# A nanobody against the acidic edge of an FCP1 homology domain

One phenylalanine stands out at this site: a loop residue on the target with two glutamates directly after it, so that a greasy patch and a negatively charged one lie side by side. The target is an FCP1 homology domain-containing protein from Cytophagales, and the sequence used may be only one domain of it. The binder is a nanobody. Every structure and every change in binding described here was computed by a model; none was observed in an experiment.

Target sequence: MTKTLLILDLDETLIHASEEPIPELTPDFVLWKHYHVYKRPFLEEFIQICQQYFELAIWSSATSDYVNKIVKEILPKDIELSFVWSRKKCTYATYPINYLESSGLAYDHYSLPRVWFKKLYKVKKRGYSLDKVLIVDNSPEKLFYNYGNAIYVEDFTGDTNDQELMFLSKYLPTLHAVENVRVLEKRGWKTTVNK

Starting nanobody: EVQLVESGGGLVQPGGSLRLSCAASGGTYSIIIMGWFRQAPGKEREFVAAISWSGRNAAYADSVKGRFTISADNSKNTAYLQMNSLKPEDTAVYYCAKNILFKGADWGQGTLVTVSS

Here is the predicted structure of the unmutated complex.
């Protein structure tokens, strides 16, 4: 077995959820009479294409109840997911001090913002080779430790002409047979596929 | 082994309209997204529009939004690009592509659209 694992974020990557409905848009569904959820354009098509090339997993920094309900609403009922991870698998911490010192930013340990990091060593511990793991997220801070594996997408906040998943559907298949994804430059991927 | 054939191009005056067709044959069940791209003389290929095969989602380049409409008719295995309010800048060879993917030299002949007074 050598299928590459593709780990997908939810909020602002595949969907947008807001407490207030977006004017002139109809939500795709509403959770708990509270979250108005909008699917990113081409979501279904993106998942169909990715299933052909990758093992799929979900990792979100949201709570497990929320993640499980979103997954049930947006993914095919018979989809095979390697895992569905939520906040409990993230690491809640500040940036490393040596990074803060080298950044030239003034810092105070007592007031630094904390981040829900997605640390891929937990994926490695499940038996995956990180040479064949890709992780997609709109939040570069959550993927701070995972630069060689990360693919960054723009935030989705409801634009019905959003094209991100359509172009990601073109890009990701080019990576499925790569022996080590960590040696590839993946920044700027969208400009390379627009041609 | 889907085969795609573009048609419907021609010469039209500024402000006019054309409808392009992309007829699919072979394993059409493998089509998930149909896209239109164009290449003007001396320019790089650029994205024009795409539609999910189900018709659920469509996306457009900023330069054509509001003027072009993409659609799909699954019963005829055909995608369409309705081009209204055409401008000289729309002059190009137009190509369609399954799942917005192109293999190497897989560009077909396309269909030429010339907008000129």
């Amino acid at each position: 077995m050598t299928k590459t694992l593709l780990i997908l974020d939810l909020d602002e990557t595949l969907i947008h959820a807001s407490e207030e409905p977006i004017p002139e848009l109809t939500p795709d569904f509403v959770l708990w009479k509270h979250y108005h959820v909008y699917k990113r354009p081409f979501l279904e098509e993106f998942i169909q294409i990715c299933q052909q090339y990758f093992e799929l997993a979900i990792w979100s920094s949201a709570t497990s109840d929320y993640v499980n309900k979103i997954v049930k609403e947006i993914l095919p009922k018979d989809i095979e997911l390697s895992f569905v991870w939520s906040r409990k698998k993230c690491t809640y911490a500040t940036y490393p001090i040596n990074y803060l010192e080298s950044s030239g930013l003034a810092y105070d340990h007592y007031s630094l913002p904390r981040v829900w990091f997605k640390k891929l060593y937990k994926v490695k511990k499940r038996g995956y080779s990180l040479d064949k793991v890709l992780i997609v997220d709109n939040s570069p801070e959550k993927l701070f430790y995972n630069y060689g594996n990360a693919i960054y997408v723009e935030d989705f906040t409801g634009d019905t002409n959003d094209q991100e998943l359509m172009f990601l559907s073109k890009y990701l298949p080019t990576l499925h047979a790569v022996e080590n994804v960590r040696v590839l430059e993946k920044r700027g991927w969208k400009t390379t596929v627009n041609k | 082994e889907v085969q795609l054939v573009e048609s419907g191009g021609g010469l039209v005056q500024p402000g006019g309209s054309l409808r392009l067709s992309c007829a699919a044959s072979g394993g059409t069940y493998s089509i998930i997204i149909m896209g239109w791209f164009r290449q003007a003389p001396g320019k790089e290929r650029e994205f024009v529009a795409a539609i999910s095969w189900s018709g659920r989602n469509a996306a457009y380049a900023d330069s054509v939004k509001g003027r072009f409409t993409i659609s799909a008719d699954n019963s005829k295995n055909t995608a369409y690009l309705q081009m209204n309010s055409l401008k000289p800048e729309d002059t190009a060879v137009y190509y369609c592509a399954k799942n917005i993917l192109f293999k190497g030299a897989d560009w077909g002949q396309g269909t030429l659209v010339t907008v000129s007074s």

The phenylalanine is Phe42, and the glutamates are Glu44 and Glu45. Nearby helices add the target's Gln48, Ile49, Met166 and Lys170, and Lys195 lies in a loop. In the starting pose, the binder's CDR1 (Ile32, Ile33) and CDR2 (Ala50, Ser52, Arg56, Asn57, Ala59) covered the phenylalanine and the glutamates, while Ile100 and Leu101 of CDR3 reached Lys170. Binder framework residue Glu44 formed a salt bridge with the target's Lys195.

## 1. Ala50→Val

Introducing Ala50→Val gave a large predicted decline in binding, so the starting design remained the current lead. Ala50, in CDR2, had packed against the target's Met166. With valine there, the model could not place the complex with confidence, so no new contacts can be read. The likeliest reason is size: valine is bulkier than alanine and may not have fitted beside the methionine.

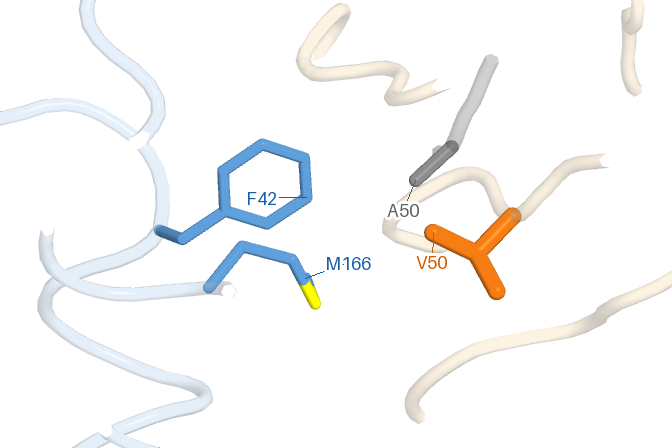
Ala50→Val near the target's Phe42 and Met166, with the old side chain in gray, the new one in orange and target residues in blue. Dashes in these pictures mark polar contacts in a single prediction; the text counts only contacts that most of the models share.

## 2. Ser52→Arg/Ala59→Gly

The predicted affinity conferred by Ser52→Arg/Ala59→Gly trailed far behind that of the current lead, which was kept. Both residues sit in CDR2. Ser52 had packed on the target's Phe42 and Glu45 and hydrogen-bonded to Glu45; Ala59 had packed on Phe42 and Gln163. The variant had no reliable pose. Arginine's charge should suit a glutamate, so its bulk may have been the difficulty, but the loss of alanine's methyl group could also have contributed.

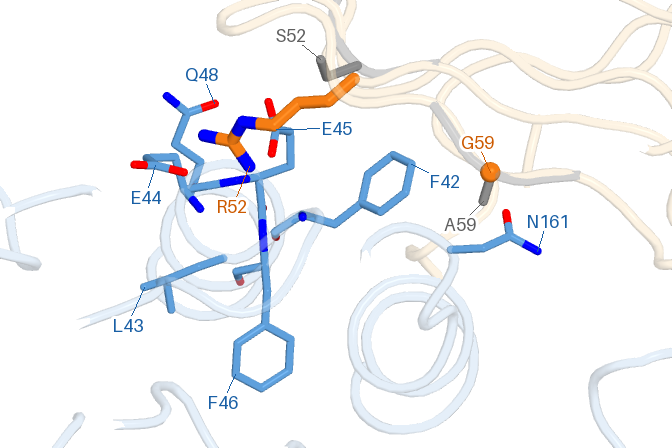
Ser52→Arg and Ala59→Gly laid onto the earlier design's pose, near the target's Phe42, Glu44, Glu45 and Asn161.

## 3. Ile51→His/Ser54→Phe/Arg56→Asn/Asn57→Asp

Binding to the target under Ile51→His/Ser54→Phe/Arg56→Asn/Asn57→Asp was predicted to be severely impaired, and the lead did not change. All four positions are in CDR2. Arg56 had formed salt bridges with the target's Glu44 and Glu45, and Asn57 had packed on Pro41 and Phe42, while Ile51 and Ser54 made only slight contact. No trustworthy pose emerged. Removing a positive charge and adding a negative one beside two glutamates probably hurt, though the four effects cannot be separated.

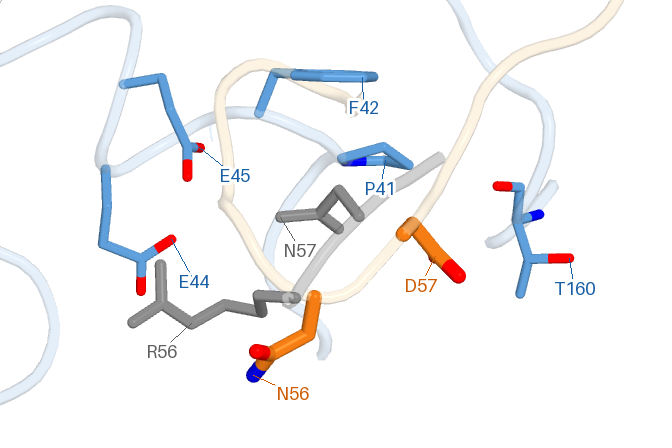
Arg56→Asn and Asn57→Asp laid onto the earlier design's pose, near the target's Pro41, Phe42, Glu44 and Glu45.

## 4. Ile33→Leu

Introducing Ile33→Leu produced another large predicted decline, and isoleucine stayed in the lead. This CDR1 residue had packed on the target's Phe42 and Glu45. Leucine kept both contacts and added Ile49, but elsewhere Arg56 no longer packed on the target's Glu44, nor Asn57 on its Pro41. The two side chains are equally greasy and differ only in branching, so shape may matter here. The contacts alone do not account for so large a drop.

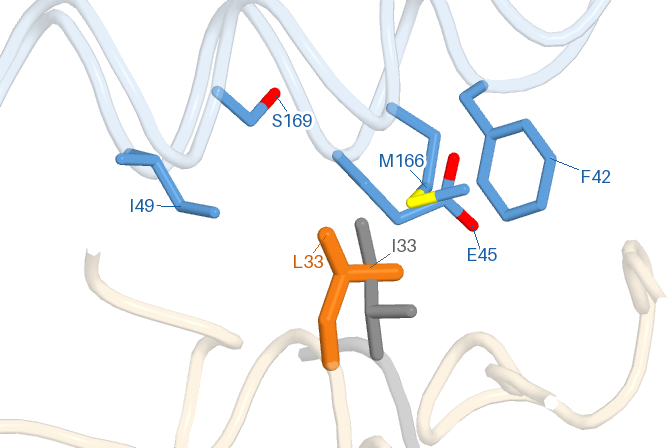
Ile33→Leu near the target's Phe42, Glu45, Ile49, Met166 and Ser169.

## 5. Ser52→Thr

The affinity conferred by Ser52→Thr was predicted to fall far short of the current lead's, so serine was retained. Ser52 had touched the target's Phe42 and Glu45, with a hydrogen bond to the latter. Threonine keeps the hydroxyl and adds one methyl group, yet the model lost confidence in the pose. A tight fit around this position would explain that, although without a dependable structure it remains an inference.

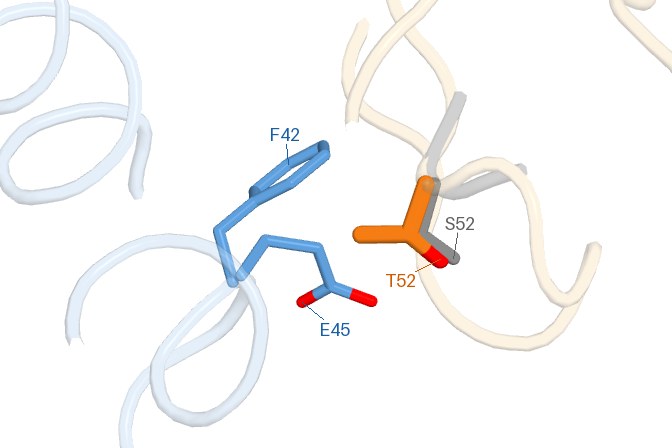
Ser52→Thr laid onto the earlier design's pose, near the target's Phe42 and Glu45.

## 6. Asn57→Met

Binding under Asn57→Met was predicted to be impaired, though less drastically than with a far weaker variant such as Ser52→Thr; the lead stood. Methionine kept the CDR2 residue's packing on the target's Pro41 and Phe42. Other binder residues even gained contacts: Ile33 with the target's Ile49, Phe37 with Lys170, and Glu44 with Lys195. Arg56, however, stopped packing on the target's Glu44. That loss may have counted, but the contacts do not clearly explain the result.

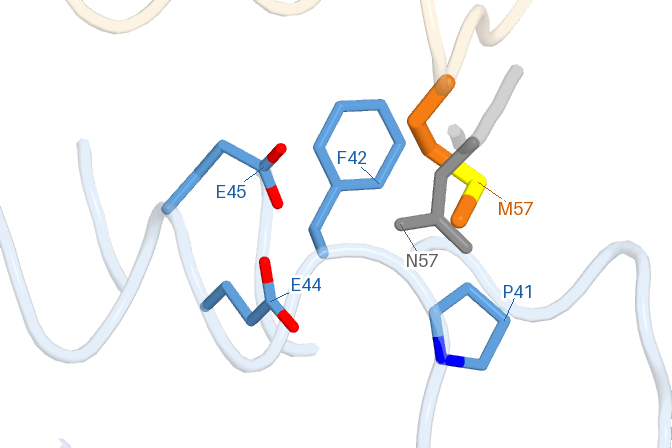
Asn57→Met near the target's Pro41, Phe42, Glu44 and Glu45.

## 7. Arg56→Gly/Ile100→Asn

Introducing Arg56→Gly/Ile100→Asn led to a large predicted decline, and neither substitution was carried forward. Arg56 had held the target's Glu44 and Glu45 through salt bridges, while Ile100 in CDR3 had packed on Met166 and Lys170. The variant's placement was too uncertain to interpret. One substitution removed a positive charge from an acidic patch and the other put a polar group where a greasy one had been. Either could have been costly, and the pair does not show which was.

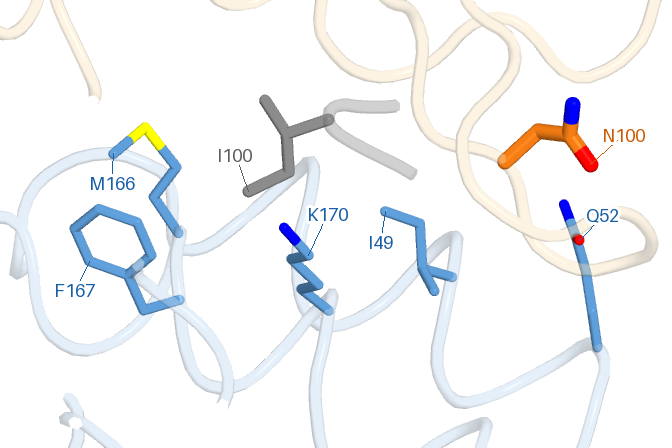
Arg56→Gly/Ile100→Asn, showing Ile100→Asn laid onto the earlier design's pose, near the target's Ile49, Gln52, Met166, Phe167 and Lys170.

## 8. Ile51→Phe/Leu101→Phe

The predicted affinity conferred by Ile51→Phe/Leu101→Phe was far below that of the current lead, which again survived. Ile51 in CDR2 had only grazed the target's Phe42, and Leu101 in CDR3 had packed on Lys170. No well-defined pose was found. Two larger aromatic rings may have been hard to accommodate, but the variant does not reveal which one mattered.

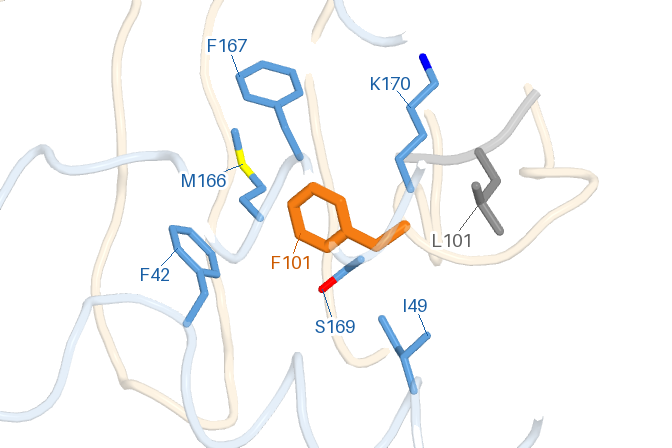
Leu101→Phe laid onto the earlier design's pose, near the target's Phe42, Ile49, Met166, Phe167 and Lys170.

## 9. Ile32→Leu

Binding to the target under Ile32→Leu was predicted to be improved, and the variant became the current lead. Leucine packed on the same target residues as the CDR1 isoleucine before it: Glu45, Gln48 and Ile49. Around it, Ile33 gained contact with the target's Met166, Phe47 with Gln163 and Ala59 with Asn161, while the binder's Glu44 lost its salt bridge with Lys195. The greasy character was unchanged, so a slightly better fit is the plausible reading.

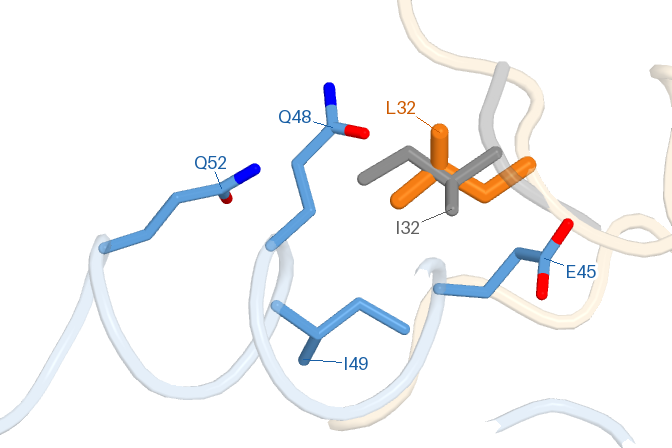
Ile32→Leu near the target's Glu45, Gln48, Ile49 and Gln52.

## 10. Ile33→Val/Ser52→Glu/Arg56→Lys/Asn99→Arg

Introducing Ile33→Val/Ser52→Glu/Arg56→Lys/Asn99→Arg brought a large predicted decline, leaving the Leu32 design in the lead. There, Ile33 had packed on the target's Phe42, Glu45 and Met166, Ser52 on Phe42 and Glu45, and Arg56 had paired with both glutamates; Asn99 in CDR3 had no steady contact. The new pose was not reliable. A glutamate at position 52 would face the target's Glu45, and like charges repel, but the other three substitutions may have contributed.

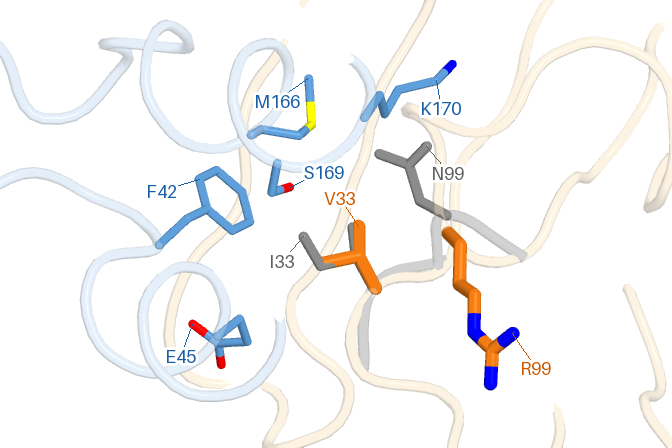
Ile33→Val and Asn99→Arg laid onto the earlier design's pose, near the target's Phe42, Glu45, Met166, Ser169 and Lys170.

## 11. Met34→Ile/Ile100→Leu

The affinity conferred by Met34→Ile/Ile100→Leu was predicted to exceed that of the running best, so both substitutions were carried forward. Residue 34, in CDR1, had no steady target contact before or after. Ile100 had none in the Leu32 design either, whereas Leu100 packed on the target's Met166 and Lys170. Ile33 lost Met166, and Ala59 lost Asn161. The new greasy contact in CDR3 may have helped, but the two substitutions were not tested apart.

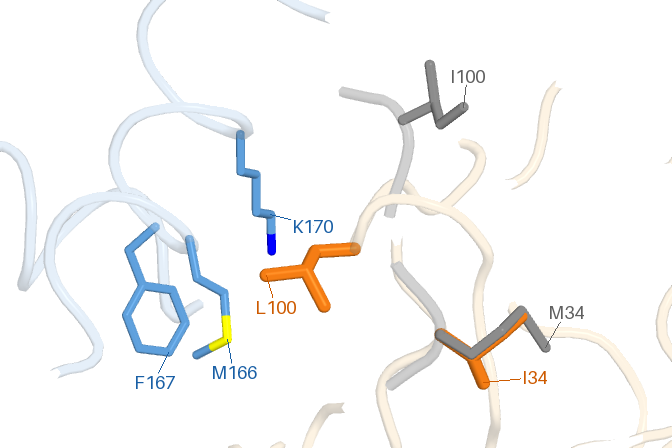
Met34→Ile and Ile100→Leu, with the old binder laid onto the new pose, near the target's Met166, Phe167 and Lys170.

## 12. Ile33→Ser/Ile51→Met

Binding under Ile33→Ser/Ile51→Met was predicted to be badly impaired, and the lead was unchanged. Ile33 had packed on the target's Phe42 and Glu45; Ile51 had made only marginal contact with Phe42. The model offered no firm pose. Serine is small and polar, a poor substitute for isoleucine against a phenylalanine, which may be the main cause, though Ile51→Met cannot be excluded.

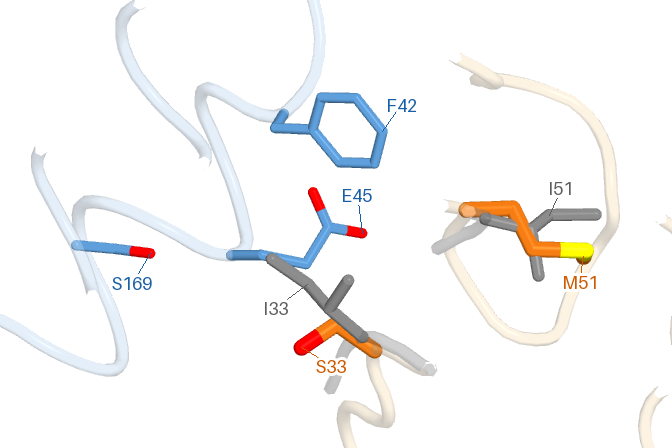
Ile33→Ser and Ile51→Met laid onto the earlier design's pose, near the target's Phe42, Glu45 and Ser169.

## 13. Ile33→Phe/Ala50→Ile/Ser54→Asn/Phe102→Gly

Introducing Ile33→Phe/Ala50→Ile/Ser54→Asn/Phe102→Gly resulted in a large predicted decline, and none of the four was kept. Ile33 had packed on the target's Phe42 and Glu45, and Ala50 on Met166; Ser54 and Phe102 had brushed Glu45 and Lys170 respectively. The binding pose could not be pinned down. Added bulk at positions 33 and 50 is a reasonable suspect, but the combination hides each contribution.

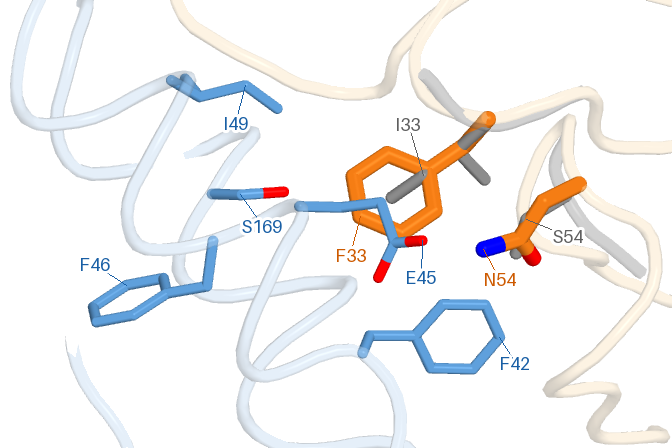
Ile33→Phe and Ser54→Asn laid onto the earlier design's pose, near the target's Phe42, Glu45, Phe46, Ile49 and Ser169.

## 14. Leu32→Phe/Leu101→Ser/Phe102→Asp/Lys103→Asp

The predicted affinity conferred by Leu32→Phe/Leu101→Ser/Phe102→Asp/Lys103→Asp surpassed that of the running best, and all four substitutions entered the lead. Phe32 still packed on the target's Glu45, Gln48 and Ile49. In CDR3, Asp102 formed a salt bridge with Lys170, which Phe102 had scarcely touched; Ser101 made little contact and Asp103 no steady one. Ile33 gained Ile49, and Phe37 gained Lys170 and Lys195, while contacts with Asn161 were lost. The opposite charges at Asp102 and Lys170 offer a sensible explanation, but not an isolated one.

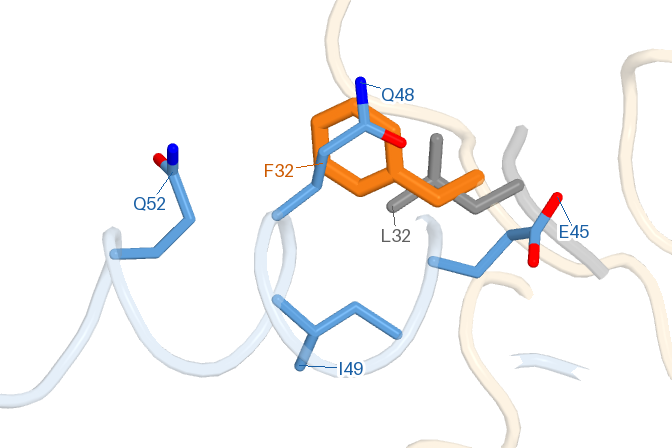
Leu32→Phe near the target's Glu45, Gln48, Ile49 and Gln52.

## 15. Phe32→Tyr/Ser54→Arg/Asn57→Pro/Ala59→Thr

Binding to the target under Phe32→Tyr/Ser54→Arg/Asn57→Pro/Ala59→Thr was predicted to be strongly impaired, so the lead held. Phe32 had packed on the target's Glu45, Gln48 and Ile49, Asn57 on Pro41 and Phe42, and Ala59 on Phe42, Gln163 and Met166; Ser54 had barely met Glu45. The pose was left unresolved. Tyrosine adds a polar hydroxyl to a ring in a partly greasy setting, and threonine adds bulk at 59, but no single cause can be assigned.

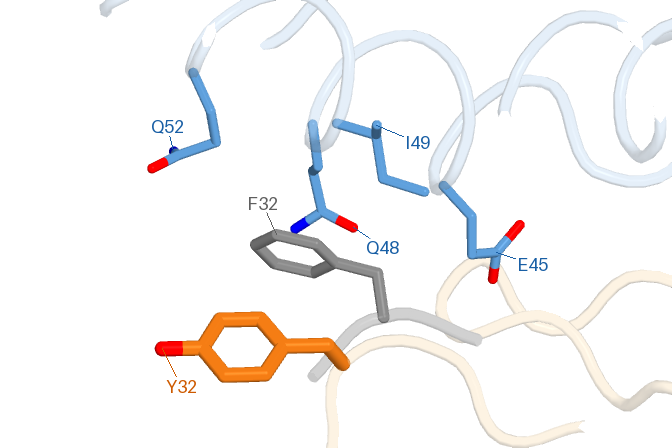
Phe32→Tyr laid onto the earlier design's pose, near the target's Glu45, Gln48, Ile49 and Gln52.

## 16. Phe32→Leu/Arg56→Lys/Asn57→Tyr/Leu100→Tyr

Introducing Phe32→Leu/Arg56→Lys/Asn57→Tyr/Leu100→Tyr caused a large predicted decline, and the lead was retained. Leu32 and Tyr57 kept the target contacts of the residues they replaced. Lys56 lost Arg56's salt bridge with the target's Glu44 and only skimmed Asp28. Tyr100 kept Lys170 but lost Met166 and the backbone hydrogen bond to Lys170. The binder's Glu44 also lost its salt bridge with Lys195. Fewer charge pairs may explain much of the drop, though the four substitutions came together.

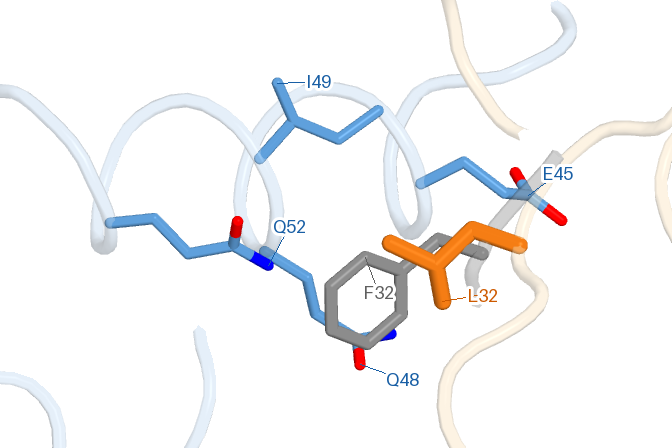
Phe32→Leu near the target's Glu45, Gln48, Ile49 and Gln52.

## The final design

The best design overall was the one carrying Phe32, Ile34, Leu100, Ser101, Asp102 and Asp103. It was predicted to bind far better than the starting nanobody, with a confidently modelled interface.

Final nanobody: EVQLVESGGGLVQPGGSLRLSCAASGGTYSIFIIGWFRQAPGKEREFVAAISWSGRNAAYADSVKGRFTISADNSKNTAYLQMNSLKPEDTAVYYCAKNLSDDGADWGQGTLVTVSS

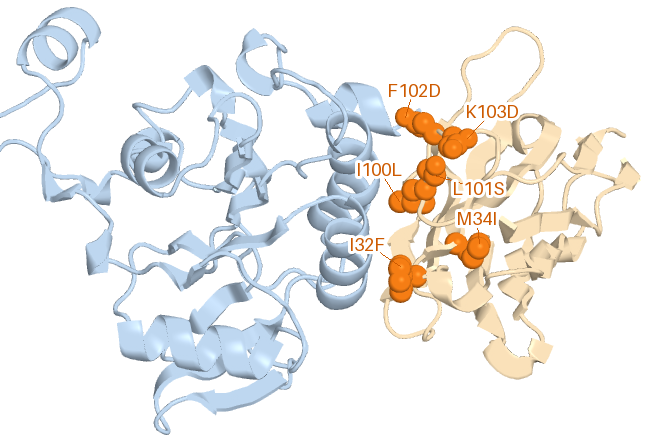
The whole final complex, with the target in pale blue, the binder in pale orange and the side chains that differ from the start shown as orange spheres.

## What this target wants from a binder

The predictions favor a greasy CDR1 against the target's Phe42, Glu45 and Ile49. Position 32 accepted leucine on its own and later phenylalanine in company. Position 33 favored isoleucine: leucine alone was much worse, and valine, serine and phenylalanine failed in combinations.

In CDR2, small residues were favored at 50 and 52. Valine at 50 and threonine at 52 each failed alone, which argues against even modest added bulk. Alanine at 59 is the safer choice, on combined evidence only. Arginine at 56 suits the target's acidic patch; every variant that replaced it did worse, lysine included, but always alongside other changes. Asparagine at 57 was preferred to methionine, for reasons the contacts leave unclear.

In CDR3, the predictions favor leucine at 100, against Met166 and Lys170, and an acidic residue at 102 to pair with Lys170, though both arrived with other substitutions. The framework's Glu44 can likewise pair with the target's Lys195. What to avoid, then, is extra bulk at the tight CDR2 positions, lost positive charge near the target's glutamates, and polar replacements for the greasy residues at 33 and 100.